# Fitting an antibody to a HEAT repeat surface

The surface this antibody covers is a helical patch where two glutamates, an arginine and a tyrosine lie close together. It belongs to a HEAT repeat domain-containing protein from Rikenellaceae.

Target: MGTVKDTIHTTELDTAYLRGRQLLEKRKYAQALYVLHDYRDRNTAIALLSLGQDREALRILEALPATATSEYLRAIACSRLGRKAEGRRHFLEACRRDERMEYRAALDPEIDELLKN

Starting antibody Fv: VH: QVQLVQSGAEVKETGESLNISCKVSGNSSTNNSISWVRQMPGNGLEWMGRINPDTSITNYRPSFQGHVTISADKSTSTAYLQWRSLKASDTAMYYCARINPIFINPWIITLILDIWGQGTMVTVSS VL: EIVMTQSPLTLPVTPGAPASISCRSSQSLEESKGINFLDWYLQKPGQSPQLLIYLASKRASGVPDRFSGSGSGTDFTLKISRVEAEDVGVYYCMQNLKGRDFGQGTRLEIK

Predicted structure:
Amino acid sequence: MGTVKDTIHTTELDTAYLRGRQLLEKRKYAQALYVLHDYRDRNTAIALLSLGQDREALRILEALPATATSEYLRAIACSRLGRKAEGRRHFLEACRRDERMEYRAALDPEIDELLKN
Amino acid sequence: QVQLVQSGAEVKETGESLNISCKVSGNSSTNNSISWVRQMPGNGLEWMGRINPDTSITNYRPSFQGHVTISADKSTSTAYLQWRSLKASDTAMYYCARINPIFINPWIITLILDIWGQGTMVTVSS
Amino acid sequence: EIVMTQSPLTLPVTPGAPASISCRSSQSLEESKGINFLDWYLQKPGQSPQLLIYLASKRASGVPDRFSGSGSGTDFTLKISRVEAEDVGVYYCMQNLKGRDFGQGTRLEIK
């Protein structure tokens, strides 16, 4: 049988990674982070943000390739850390990359906070 | 019922500016985003870009970025498509279309073009 | 930019017969399990486009049930179970995953 080590390099075949994602879907963030912490990807950052570890989440997000999702999550982290100008830039970039992010903003008060003066 | 009413046909010469409009009527409580779609003579449809009239956030197809300007006036519920200097290749039918969000779940949405304007024919002679 | 390829480009059909239009994308339009960002539009002669199908298989409001959509990934099909005279026009698929790209259109004609 393949080991978890053999599948760690591809998220599609990695059963531990899939379990971590399932834990996120069930909102079991502490358990999800325990599984996901070494992957240091978007899902690790989501777990960290959900547990209020915003600075560490931002460090991970800053190392990831820029995507609409990563820019959106950076906006969330920046908002919580009081970095409004930076957060607003990331939100606008997320929307430029994917207009659907505009509609996610209605679900996240952190984004509403960035749009206030 | 919501309707999109576009400004009338335009006959222009190269180098002229142009501003065509798309007015949303029907007393909607929401300010939906508006797309613009080009149809060159004898050709298919080509999405150009969109604007959210409440936030002024725009998205352009890269090939149209810098060549047209999409804007809106939320006080009149009107979106605009603007050229600073028309080219003969701008001869086309231009449609506006309402973007309507449909949520599958909180994380996944699709943005359909559910209501279309009647079109504005733009003819540019050299 | 995702290239959308339709076939056939012209589809003559006998009234009452079924019709089938193919649309292929250069990239998968499936973002989540079973969710495919592919829409179908009809432009009747002299009219604006109208939405027929969204998310590959869901009929828009007011669209008759003789229209159906299917497919996933990169291959999609629009079917008309019994073509009527009012169905004449150009059918476009459009990807709705990364921006918006229309297919080149399929002209449905009565023969």

Numbering runs sequentially along each chain, VH and VL included. All structures and binding effects are computed, and none has been tested experimentally. Each design is built on and compared with the baseline, the best design so far.

## CDR-H3, CDR-L3 and their neighbours

Design 1 changes T to P at VH position 55, L to F at VH position 111, and R to L at VL position 100. VH T55 grazes target E102, VH L111 rests against target E99, R100 and Y103, and VL R100 forms a salt bridge with target E99. Is binding preserved?

Prediction: No, it is greatly reduced. No reliable pose emerges. Losing a charge pair while enlarging a central side chain could be responsible, but the effects cannot be separated.

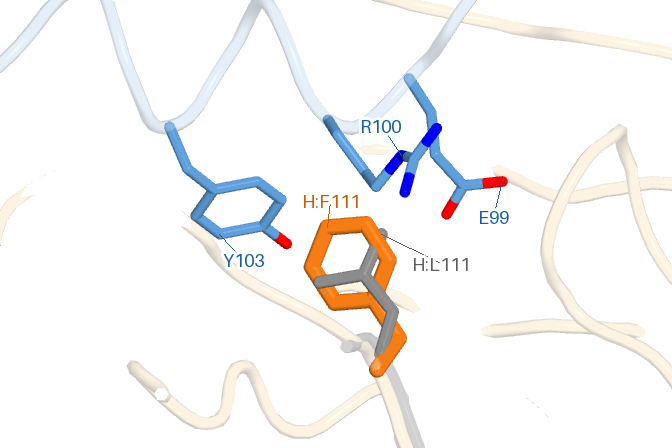
L to F at VH position 111, overlaid on the baseline pose, with the old side chain gray, the new one orange, and target E99, R100 and Y103 blue. Here and below, any dashes link polar atoms that lie close in one sampled model; the text counts only contacts that most of the models share.

Design 2 changes L to G at VL position 97, where the CDR-L3 leucine brushes target R100. Does this disrupt association?

Prediction: No, association is essentially unaffected. The glycine backbone hydrogen-bonds to target R100 and CDR-H3 gains contacts, while VH I109 loses its packing against that arginine. These changes may cancel.

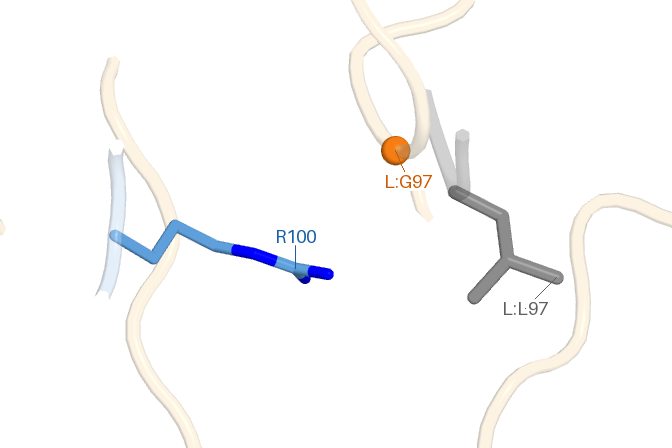
L to G at VL position 97, beside target R100.

Design 3 changes VH in three places: S to L at position 33, N to E at position 52, and I to F at position 109. S33 skims target E102 and Y103, N52 hydrogen-bonds to E102, and I109 lies against target R100 and Y103. Is this likely to strengthen binding?

Prediction: No, it probably weakens it severely. The antibody cannot be placed with confidence. One plausible cause is swapping a hydrogen-bond partner of target E102 for a repelling negative charge.

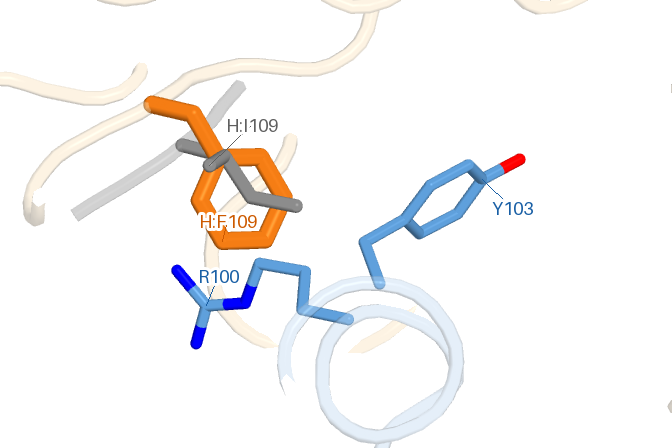
I to F at VH position 109, overlaid on the baseline pose, with target R100 and Y103.

Design 4 changes L to K at VL position 97, replacing the leucine at the edge of target R100. Does it bind more tightly or more loosely?

Prediction: Neither; it binds about as well. Lysine also just brushes that arginine, and VH I109 again loses its packing there. With glycine tolerated too, this side chain seems to matter little.

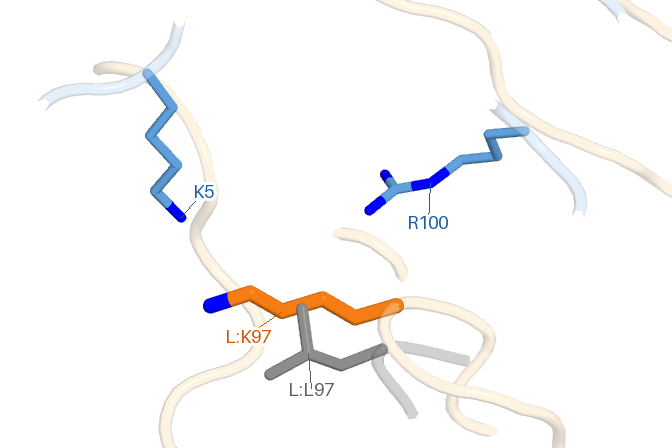
L to K at VL position 97, with target K5 and R100.

## CDR-H1, CDR-L1 and the length of CDR-H3

Design 5 changes N to H at VH position 32, I to L at VH position 108, and S to Y at VL position 32. None of the original residues contacts the target steadily. Is the binder improved?

Prediction: It appears not; little changes. VH L108 grazes target R100 and VL Y32 grazes target K5, probably too lightly to help. VH H32 finds no lasting partner.

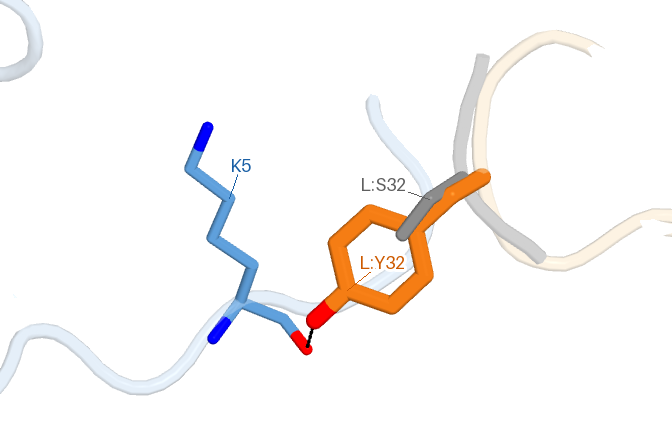
S to Y at VL position 32, near target K5.

Design 6 changes I to H at position 99, P to M at position 101, and W to H at position 107, all in VH. I99 lightly touches target E99 and Y103, P101 rests on Y103, and W107 skims target R104. Does binding go down?

Prediction: Yes, it drops. VH H99 hydrogen-bonds to target E99 and VH M101 still meets target Y103, but VH H107 has no steady contact. Elsewhere, contacts are both gained and lost, so no single cause stands out.

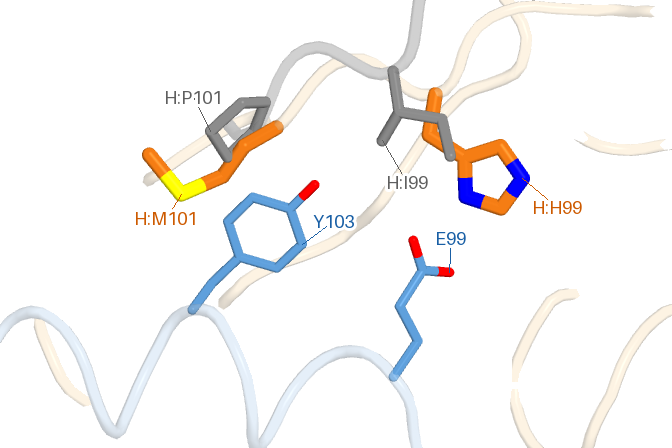
I to H at VH position 99 and P to M at VH position 101, with target E99 and Y103.

Design 7 changes N to D at VH position 32, I to L at VH position 109, and S to K at VL position 32. Only the isoleucine has steady partners, target R100 and Y103. Is binding preserved?

Prediction: Yes, essentially preserved. The chemically similar leucine keeps both partners and adds target R104. Neither new charge engages the target, which may be why little changes.

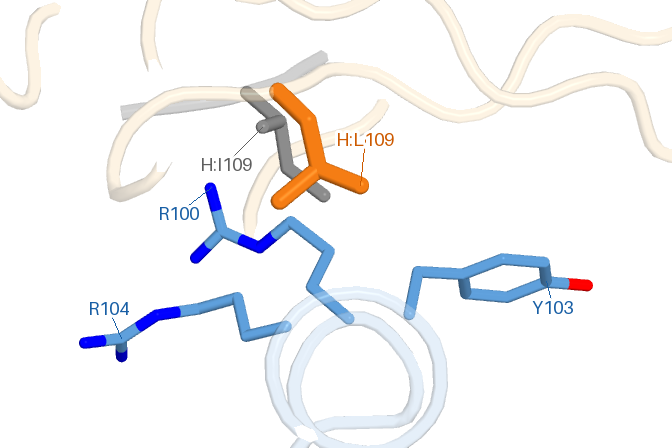
I to L at VH position 109, with target R100, Y103 and R104.

Design 8 changes I to T at position 99, P to Y at position 101, and P to F at position 106, all in VH. I99 grazes target E99 and Y103, P101 lies against Y103, and P106 brushes target L107. Is association disrupted?

Prediction: No, it is about the same. The pose shifts, VH T99 and Y101 keep their predecessors' contacts, and the VH F106 backbone hydrogen-bonds to target R104. Why the added contacts bring no clear gain is unexplained.

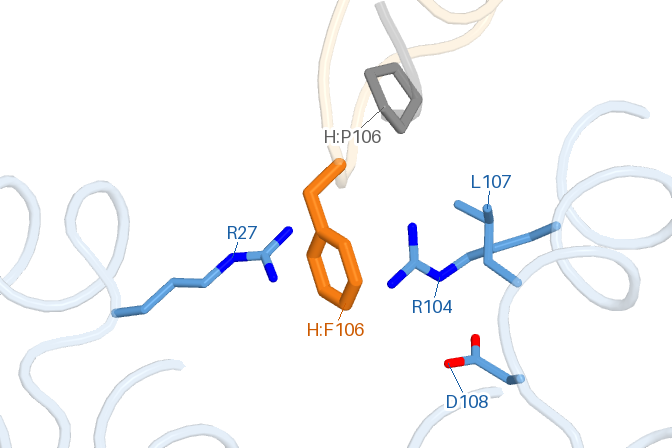
P to F at VH position 106, with target R27, R104, L107 and D108.

Design 9 changes only P to L at VH position 101, which sits against target Y103. Is this likely to strengthen binding?

Prediction: No, it probably weakens it. Leucine still meets the tyrosine, so contacts do not explain the loss. Proline's ring may help shape the loop, with the other mutations or shifted pose compensating in design 8.

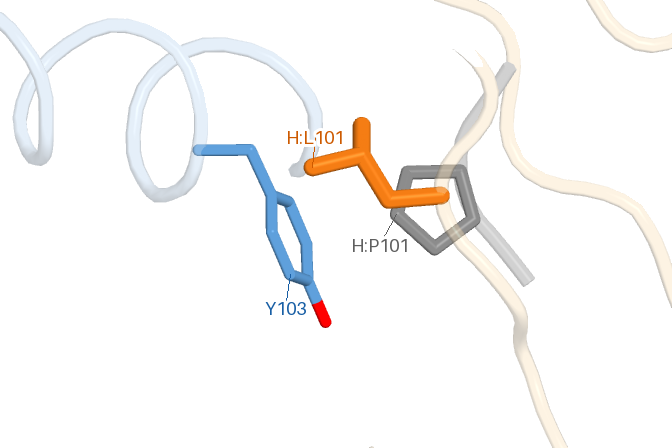
P to L at VH position 101, beside target Y103.

Design 10 changes N to Y at VH position 32, I to L at VH position 108, and S to Y at VL position 32. All three original residues lack steady target contacts. Is binding tighter or looser?

Prediction: Tighter, and all three mutations enter the new baseline. In a shifted pose, VL Y32 hydrogen-bonds to target E25 and VH Y32 brushes target Y103. VH N31 and R50 also engage Y103, although VH N59 loses its hydrogen bonds to the target backbone.

Design 5 differs only in having histidine at VH position 32, so tyrosine makes the difference in this background, perhaps by favoring the new pose. Whether it would suffice alone is unknown.

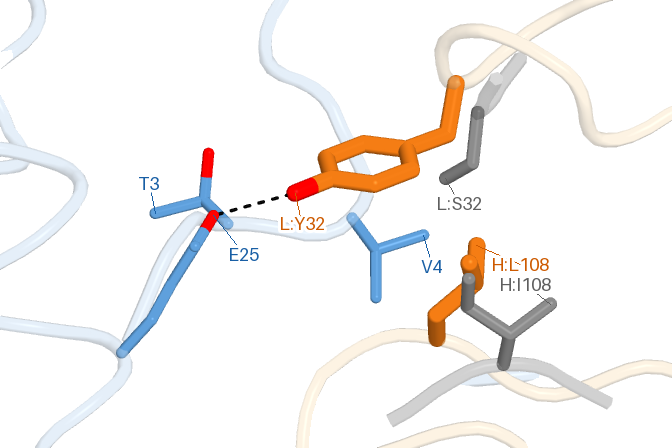
S to Y at VL position 32 and I to L at VH position 108, with target T3, V4 and E25.

Design 11 changes I to K at VH position 109, L to I at VH position 111, and E to A at VL position 31. VH I109 now lies against target R100 and R104, and VH L111 against target E99, R100 and Y103. VL E31 forms a salt bridge with target R100 while sitting near the like-charged target D98. Is the binder improved?

Prediction: It appears not; binding worsens sharply. No dependable pose is found. All three mutations alter the surroundings of target R100, and removing its acidic partner while adding a positive neighbour is a plausible cause.

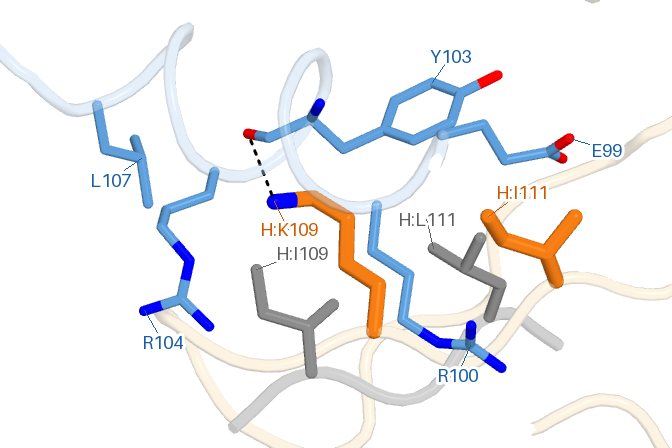
L to I at VH position 111 and I to K at VH position 109, with target E99, R100, Y103 and R104.

## CDR-H2 and CDR-H3

Design 12 changes D to K at VH position 54, a CDR-H2 site with no steady target contact. Does binding go down?

Prediction: No, it goes up, and the mutation joins the baseline. Lysine forms a salt bridge with target D112 and leans on target L115, while VH W107 gains contact with target M101. A long, positive side chain probably suits this acidic and nonpolar spot better than a short, negative one.

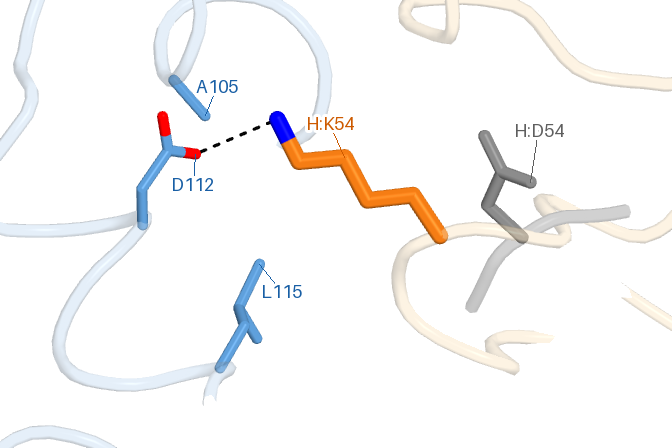
D to K at VH position 54, with target A105, D112 and L115.

Design 13 changes P to D at VH position 101, where proline still rests on target Y103. Is binding preserved?

Prediction: No, it is reduced. Aspartate keeps that contact, but VH R50 loses its hydrogen bond to target Y103, and VH W107 loses target M101. As with leucine, altered loop shape may be the cause.

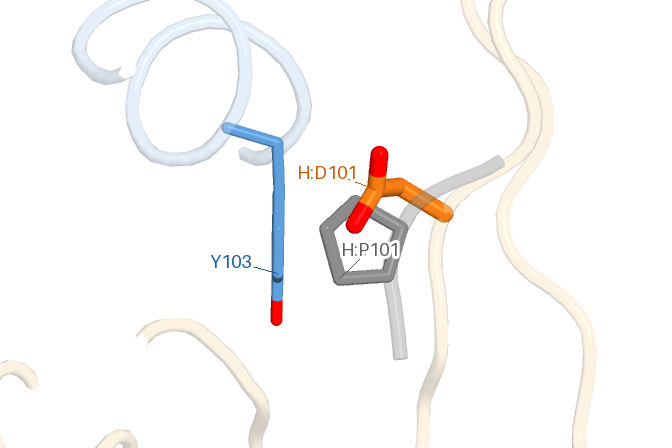
P to D at VH position 101, beside target Y103.

Design 14 changes W to F at VH position 107. In the baseline, this tryptophan nestles among target I46, T69, Y72, L73, M101 and R104. Does the mutation disrupt association?

Prediction: Yes, severely. Phenylalanine retains only target R104, and the salt bridge from VH K54 to target D112 also disappears. The smaller ring probably cannot fill this largely nonpolar pocket.

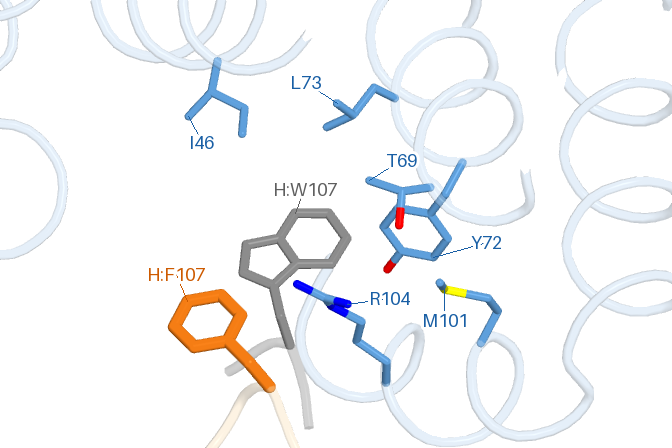
W to F at VH position 107, with target I46, T69, Y72, L73, M101 and R104.

## The whole interface

The best overall is design 12, predicted to bind far better than the start. It carries VH Y32, K54 and L108, plus VL Y32.

Final sequence: VH: QVQLVQSGAEVKETGESLNISCKVSGNSSTNYSISWVRQMPGNGLEWMGRINPKTSITNYRPSFQGHVTISADKSTSTAYLQWRSLKASDTAMYYCARINPIFINPWLITLILDIWGQGTMVTVSS VL: EIVMTQSPLTLPVTPGAPASISCRSSQSLEEYKGINFLDWYLQKPGQSPQLLIYLASKRASGVPDRFSGSGSGTDFTLKISRVEAEDVGVYYCMQNLKGRDFGQGTRLEIK

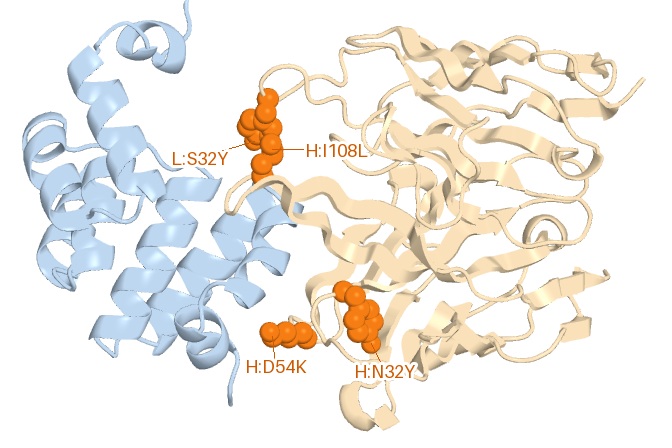
The final complex, with the target pale blue, the binder pale orange, and side chains that differ from the start as orange spheres.

The predictions favor complementary charges: VH R50 facing target E99 and E102, VL R100 facing target E99, VL E31 facing target R100, and VH K54 reaching target D112. VH N52 supplies a neutral hydrogen-bond partner for target E102.

For packing, they favor tryptophan at VH position 107, proline at VH position 101, and aliphatic side chains at VH positions 109 and 111. Tyrosine is preferred over histidine at VH position 32 when VH L108 and VL Y32 are present, while VL position 97 is tolerant.

They argue against shrinking VH W107 or replacing VH P101 on its own. Less certainly, because those mutations come in groups, they also discourage removing salt bridges or placing like charges beside target R100 and E102.